# Fitting a nanobody to the strands and loops of Rof

How do you grip a surface where charged side chains, greasy side chains and exposed backbone lie side by side? Burying a charge costs hydration, and backbone hydrogen bonds demand precise geometry. That is the problem posed by this site on Rof, a bacterial transcriptional antiterminator.

Here is the target: MVKEADGYQPIDCALHDELLARATLRRPVELSYLDEANEERTVRGRIVDVFARDRAEYLRLEGGLEVRLDKLTRLDGEKVR

And here is our starting nanobody: QVQLVESGGGSVQAGGSLRLSCAASGRTDSLYTVAWFRQAPGKERENVAVIEWDGTSTYYAESVKGRFTISRDNAKNTVYLQMNSLKPEDTAVYYCAAALYYTIGNMRASDAAYWGQGTQVTVSS

A model of the two together, with the target as the first chain:
Amino acid sequence: MVKEADGYQPIDCALHDELLARATLRRPVELSYLDEANEERTVRGRIVDVFARDRAEYLRLEGGLEVRLDKLTRLDGEKVR
Amino acid sequence: QVQLVESGGGSVQAGGSLRLSCAASGRTDSLYTVAWFRQAPGKERENVAVIEWDGTSTYYAESVKGRFTISRDNAKNTVYLQMNSLKPEDTAVYYCAAALYYTIGNMRASDAAYWGQGTQVTVSS
Repeated sequence: MVKEADGYQPIDCALHDELLARATLRRPVELSYLDEANEERTVRGRIVDVFARDRAEYLRLEGGLEVRLDKLTRLDGEKVR
Repeated sequence: QVQLVESGGGSVQAGGSLRLSCAASGRTDSLYTVAWFRQAPGKERENVAVIEWDGTSTYYAESVKGRFTISRDNAKNTVYLQMNSLKPEDTAVYYCAAALYYTIGNMRASDAAYWGQGTQVTVSS
């Protein structure tokens, strides 16, 4: 799927808002993402921050894992993007 | 703020059994995952078994599947590794590790927030 961004940060605004809400509530989530080797990982934990760095957006789980938001593939089992 | 203490290591002949314990203390309510790793001399630390802190899921490395069992005693905040049919290749320092998130499948060492000090297991021929 081709993304326009900078715009190229380009998760849906509704998804971004959902992640912020979960970070505020500190409820555990299950998320899947592509790591640095483009291999999919699935983790379950609490989002403690959603932030921007170097023109990209990230989430951070309690325990220190950071995931770039355009690498997410699933949130609570539902495919994203 | 979590301390992990391993015990139960020792020497045993091939074919024997050992049970390792990992006692967790401190703020254990934040833990999601406890795992056992091992490190043989000259090798990298490798994940052996994983248990979700609430006990719902487990994972085992292929090299130990069917021989090792990870379990948890909720009342004692303690995780066990029952090691049966031990082989000389199982000789290693065994470490307990804990994470604040759960990974499906194996756990990477980088996922651990806390480590124990290790307990030696030696399996002789």

Every structure is a model, and every verdict on binding is a prediction drawn from that model's interface, with nothing measured. Numbering runs sequentially along each chain, without an antibody scheme. Target residues carry the name Rof, and all others belong to the nanobody. Each mutant is built on, and compared with, the best design so far.

## CDR1 and the CDR3 aromatics

We begin with p.Tyr32Val and p.Tyr101Phe. Tyr32, in CDR1, rests against Rof Pro28, Gly45 and Arg46 and hydrogen-bonds to that arginine. Tyr101, in CDR3, lies over Rof Val43, Leu61, Gly63 and Leu65. Predicted affinity is essentially unchanged. Val32 makes no lasting contact, while Phe101 keeps all but the glycine, so neither hydroxyl seems essential here.

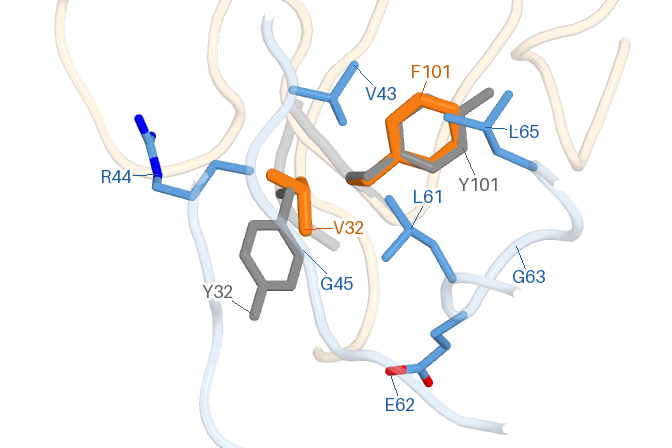
Mutations p.Tyr101Phe and p.Tyr32Val near Rof Val43, Gly45, Leu61 and Leu65, with old side chains gray, new ones orange and target residues blue. Here and below, any dashes link polar atoms that lie close in one sampled model; only those that persist from model to model count as bonds in the text.

Now take p.Tyr32Leu alone, replacing the same ring beside Rof Pro28 and Arg46. The mutant performs about equally in silico. Leu32 also fails to engage, and Thr103 loses Rof Val43. Apparently the tyrosine's contacts bring little net benefit in this design.

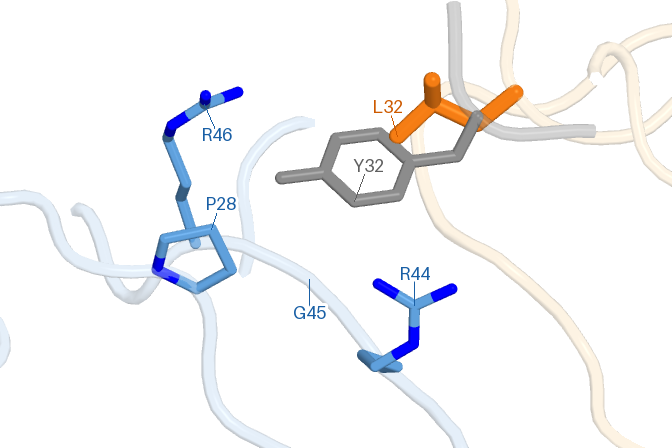
Mutation p.Tyr32Leu with Rof Pro28, Arg44, Gly45 and Arg46.

Nearby, p.Ser30Ala changes a serine that only grazes Rof Glu62. Again, no real change in affinity is expected. The faint contact disappears, suggesting that it contributes little. The starting design stands.

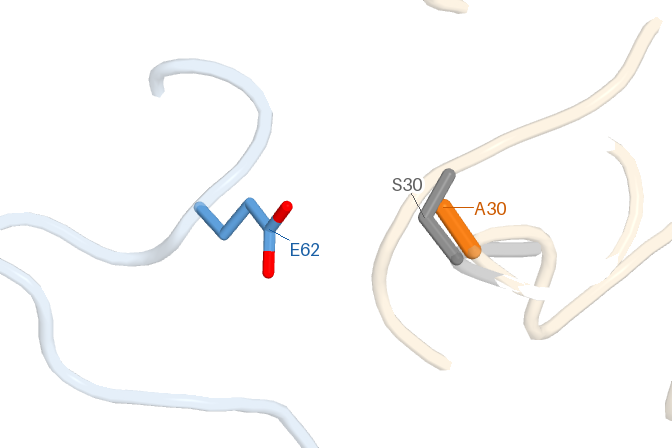
Mutation p.Ser30Ala beside Rof Glu62.

Next come p.Tyr32Phe, p.Tyr101Trp and p.Tyr102Arg. We have met the first two tyrosines; Tyr102 leans on Rof Arg44 and shares a backbone hydrogen bond with it. This mutant is predicted to bind far more weakly, and the model cannot place it reliably. Tryptophan may crowd the leucine patch, or arginine may repel Rof Arg44, but we cannot separate the effects.

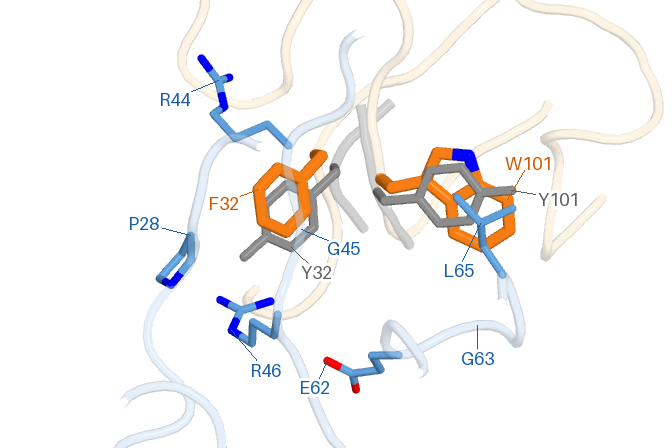
Mutations p.Tyr101Trp and p.Tyr32Phe near Rof Pro28, Arg46, Gly63 and Leu65.

## CDR3 along the strands and the Glu62 loop of Rof

Consider p.Ile104Leu with p.Arg108Leu. Ile104 contacts Rof Thr42 and pairs with its backbone. Arg108 forms a salt bridge with Rof Asp35 and lies against Rof Arg41, despite their like charges. The mutant underperforms in silico. The leucines still touch Rof Thr42 and Arg41, but the backbone bond and salt bridge vanish, along with some packing by Tyr32, Tyr101 and Thr103. Either polar loss could matter, especially as β-branched isoleucine generally suits extended backbone better than leucine does.

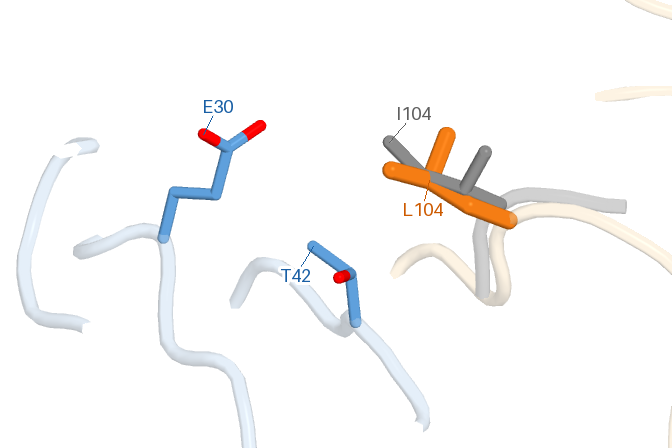
Mutation p.Ile104Leu with Rof Glu30 and Thr42.

With p.Leu100His, we change a residue that sits against Rof Glu62 and Gly63. The mutant is predicted to bind more tightly and becomes the best design so far. His100 keeps the same partners, while Tyr32 gains Rof Arg44 and Tyr101 loses Rof Val43. A polar ring plausibly suits an acidic neighbor better than leucine does, although no new hydrogen bond appears.

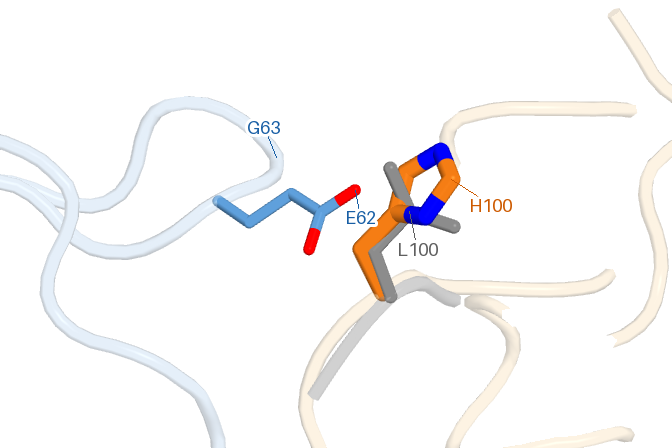
Mutation p.Leu100His against Rof Glu62 and Gly63.

Onto that design go p.Tyr32His, p.Tyr102Leu and p.Asp111Gly. Both tyrosines now contact Rof Arg44, and Asp111 forms a salt bridge with Rof Arg41. The combination is expected to reduce affinity sharply. No dependable binding arrangement emerges. Removing the acidic partner of Rof Arg41 is one plausible cause, entangled with the loss of both tyrosines.

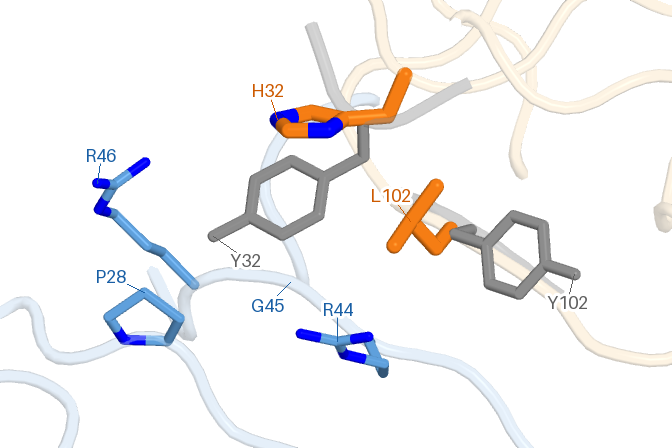
Mutations p.Tyr102Leu and p.Tyr32His near Rof Pro28, Arg44, Gly45 and Arg46.

What about p.Tyr101Phe with p.Thr103Val? Tyr101 covers Rof Leu61 and Leu65, and Thr103 meets Rof Arg41 and Val43. Weaker binding is predicted. Both replacements lack a hydroxyl yet keep the same neighbors, so the contacts do not explain the decline.

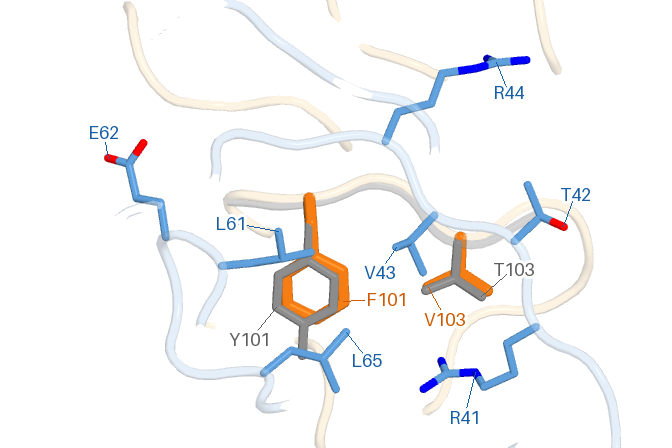
Mutations p.Tyr101Phe and p.Thr103Val with Rof Arg41, Val43, Leu61 and Leu65.

Then we combine p.Ser57Thr, p.Tyr101Ser and p.Tyr102Phe. Ser57, in CDR2, brushes Rof Arg44; Tyr101 covers the leucines, and Tyr102 pairs with Rof Arg44. In silico, this mutant underperforms badly, with no trustworthy model of the complex. Serine is probably too small and polar to cover the leucines, though it is not tested alone.

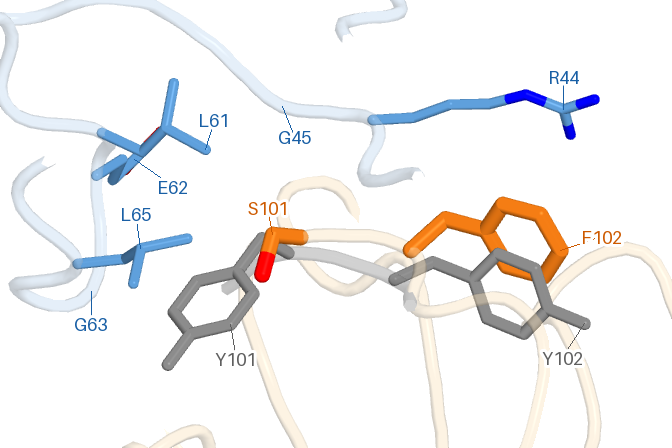
Mutations p.Tyr101Ser and p.Tyr102Phe near Rof Arg44, Leu61 and Leu65.

## The flanks of the interface

Back in CDR1, p.Ser30Met replaces a serine in glancing contact with Rof Arg46 and Glu62. A large drop in affinity is predicted, and the nanobody's placement becomes uncertain. Since alanine was tolerated, methionine's length may be awkward at this charged rim, but the serine's faint contacts hardly explain so big an effect.

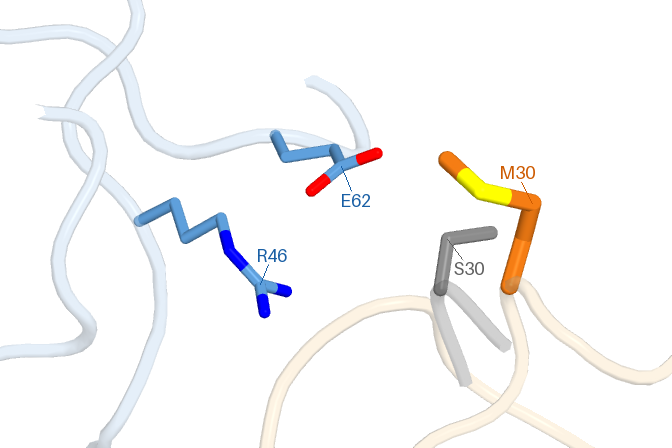
Mutation p.Ser30Met near Rof Arg46 and Glu62.

On the other flank, p.Arg108Gln replaces an arginine that now bridges to both Rof Asp35 and Glu36 while lying against Rof Arg41. This single mutation is expected to reduce affinity. Gln108 finds no stable partner. Attraction to the acids evidently outweighs repulsion from Rof Arg41, which also fits the earlier leucine result.

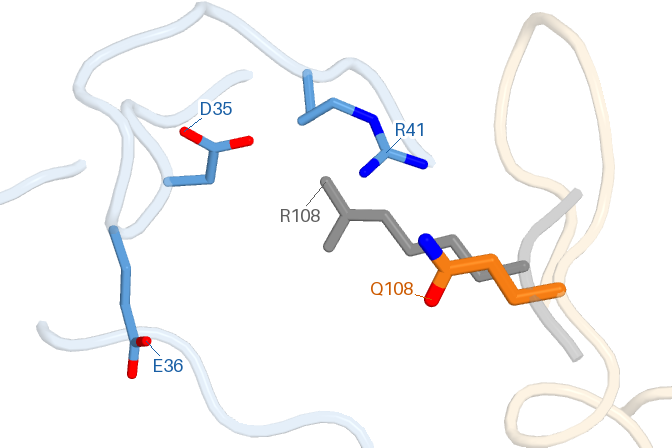
Mutation p.Arg108Gln with Rof Asp35, Glu36 and Arg41.

## The rings around Rof Arg44

Here p.Tyr101Phe joins p.Tyr102Gly, changing the ring over Rof Leu61 and Leu65 and the ring against Rof Arg44. The mutant is predicted to bind more weakly. Phe101 adds Rof Val43, and Gly102 retains the backbone bond without the packing. Meanwhile Tyr32 loses its packing against Rof Arg46, and Thr103 loses Rof Val43. Glycine may loosen the loop, although Phe101 could share responsibility.

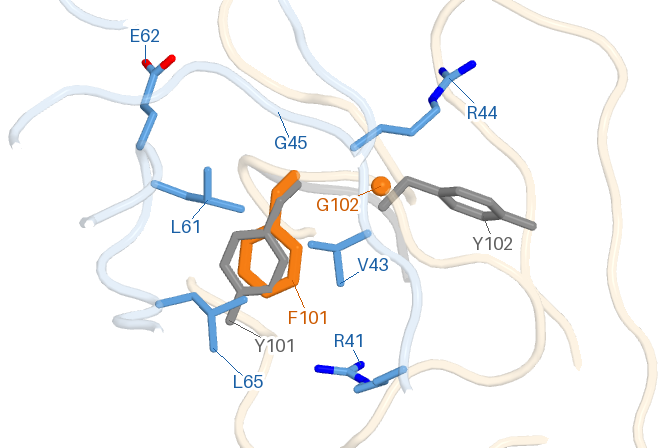
Mutations p.Tyr101Phe and p.Tyr102Gly with Rof Val43, Arg44, Leu61 and Leu65.

Now pair p.Tyr32Phe with p.Tyr102Phe. Tyr32 spans Rof Pro28 and Arg44 through Arg46, hydrogen-bonding to the latter, and Tyr102 contacts Rof Arg44. This mutant outperforms the best design so far in silico, and we carry both mutations forward. Phe32 preserves the packing without the hydrogen bond; Phe102 preserves only the backbone bond. Shedding hydroxyls may lower the cost of displacing water, but the contacts alone show no gain.

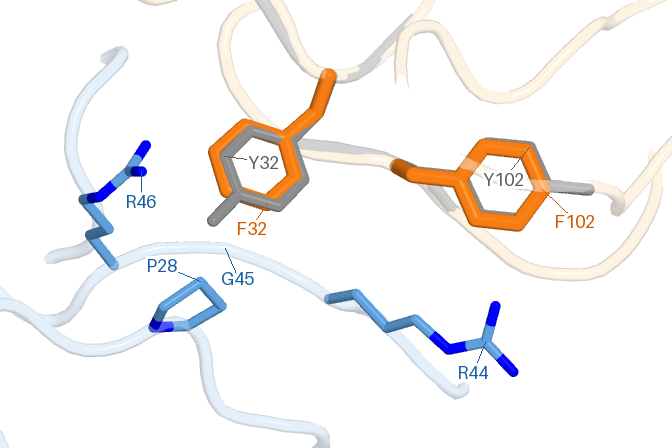
Mutations p.Tyr32Phe and p.Tyr102Phe with Rof Pro28, Arg44, Gly45 and Arg46.

From there we try p.Ser30Met with p.Phe102Tyr. Ser30 skims Rof Glu62, and Phe102 holds the backbone of Rof Arg44. Predicted affinity falls. Tyr102 regains its packing against Rof Arg44, while Met30 just reaches Rof Arg46 and Glu62. Methionine is suspect, given its result alone, but the restored hydroxyl may contribute.

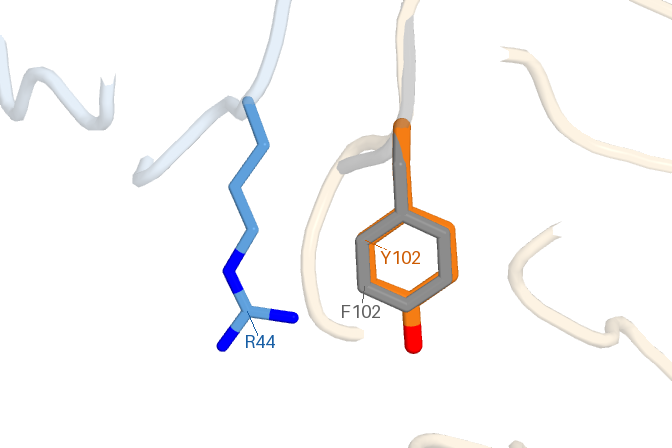
Mutation p.Phe102Tyr beside Rof Arg44.

Next, p.Phe32Trp and p.Tyr101Arg replace the ring beside Rof Pro28 and the ring now covering Rof Val43, Leu61, Gly63 and Leu65. The pair is expected to reduce affinity greatly, and the model settles on no convincing complex. A charge on the hydrophobic patch is probably costly, and tryptophan may also be too bulky.

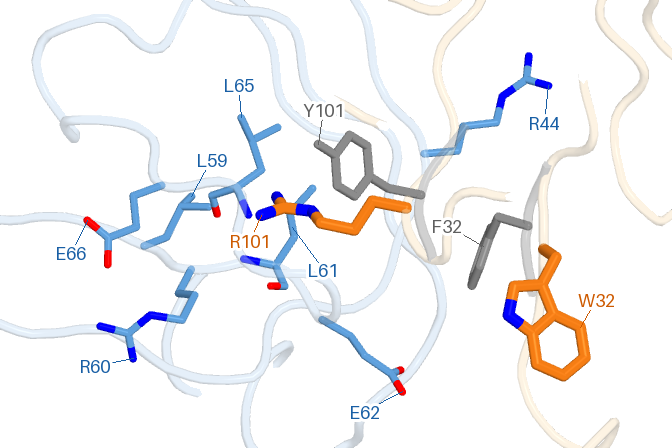
Mutations p.Tyr101Arg and p.Phe32Trp, with the mutant laid onto the earlier design's pose, near Rof Arg44, Leu61, Glu62 and Leu65.

## The surface around Rof Arg41

We turn to p.Asp54Ser, p.Thr103Val and p.Asn106Leu. Asp54, in CDR2, has no consistent partner; Thr103 now hydrogen-bonds to Rof Arg41, which Asn106 lightly touches. Together they are expected to enhance affinity, and all are kept. Val103 nestles against Rof Arg41 and Val43, while Ser54 and Leu106 make no lasting contact. Nonpolar packing may help, but valine also appeared in a mutant that underperformed, so we cannot credit it alone.

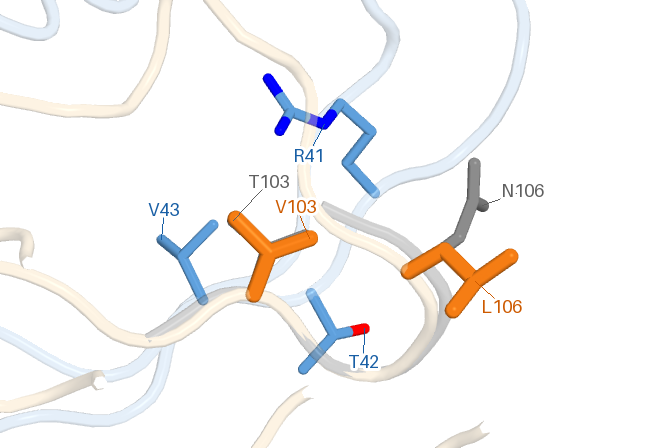
Mutations p.Thr103Val and p.Asn106Leu with Rof Arg41, Thr42 and Val43.

## What Rof asks of a binder

That mutant is the overall best, with a confidently modeled interface and far tighter predicted binding than the start. It carries p.Tyr32Phe, p.Asp54Ser, p.Leu100His, p.Tyr102Phe, p.Thr103Val and p.Asn106Leu.

Its sequence is: QVQLVESGGGSVQAGGSLRLSCAASGRTDSLFTVAWFRQAPGKERENVAVIEWSGTSTYYAESVKGRFTISRDNAKNTVYLQMNSLKPEDTAVYYCAAAHYFVIGLMRASDAAYWGQGTQVTVSS

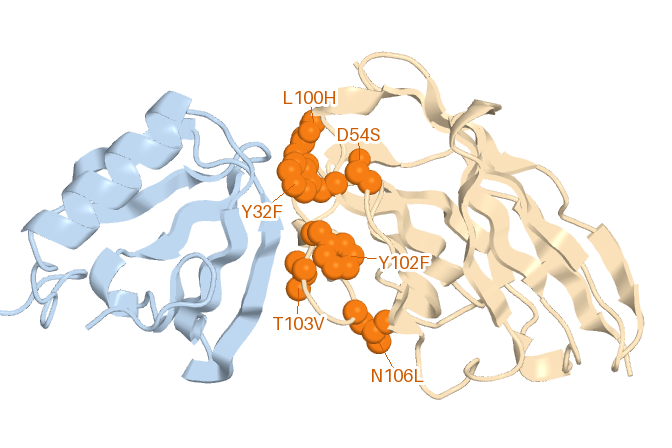
The final complex, with Rof pale blue, the nanobody pale orange and side chains that differ from the start as orange spheres.

The predictions favor a CDR3 that pairs with Rof's exposed strand, through the backbones of Phe102 and Ile104 to Rof Arg44 and Thr42. Around that pairing, they favor Tyr101 over Rof Leu61 and Leu65, and histidine at 100 beside Rof Glu62. Phe32 and Val103 supply nonpolar packing, though their benefit appears only in combinations.

The favored design also matches charges: Arg108 with Rof Asp35 and Glu36, Asp111 with Rof Arg41, and the unmutated Glu52 with Rof Arg44.

The clearest things to avoid are a neutral residue at 108 and methionine at 30. With less certainty, because other mutations came along, the predictions discourage serine, arginine or tryptophan at 101, nonaromatic residues at 102, leucine at 104 and loss of the acid at 111.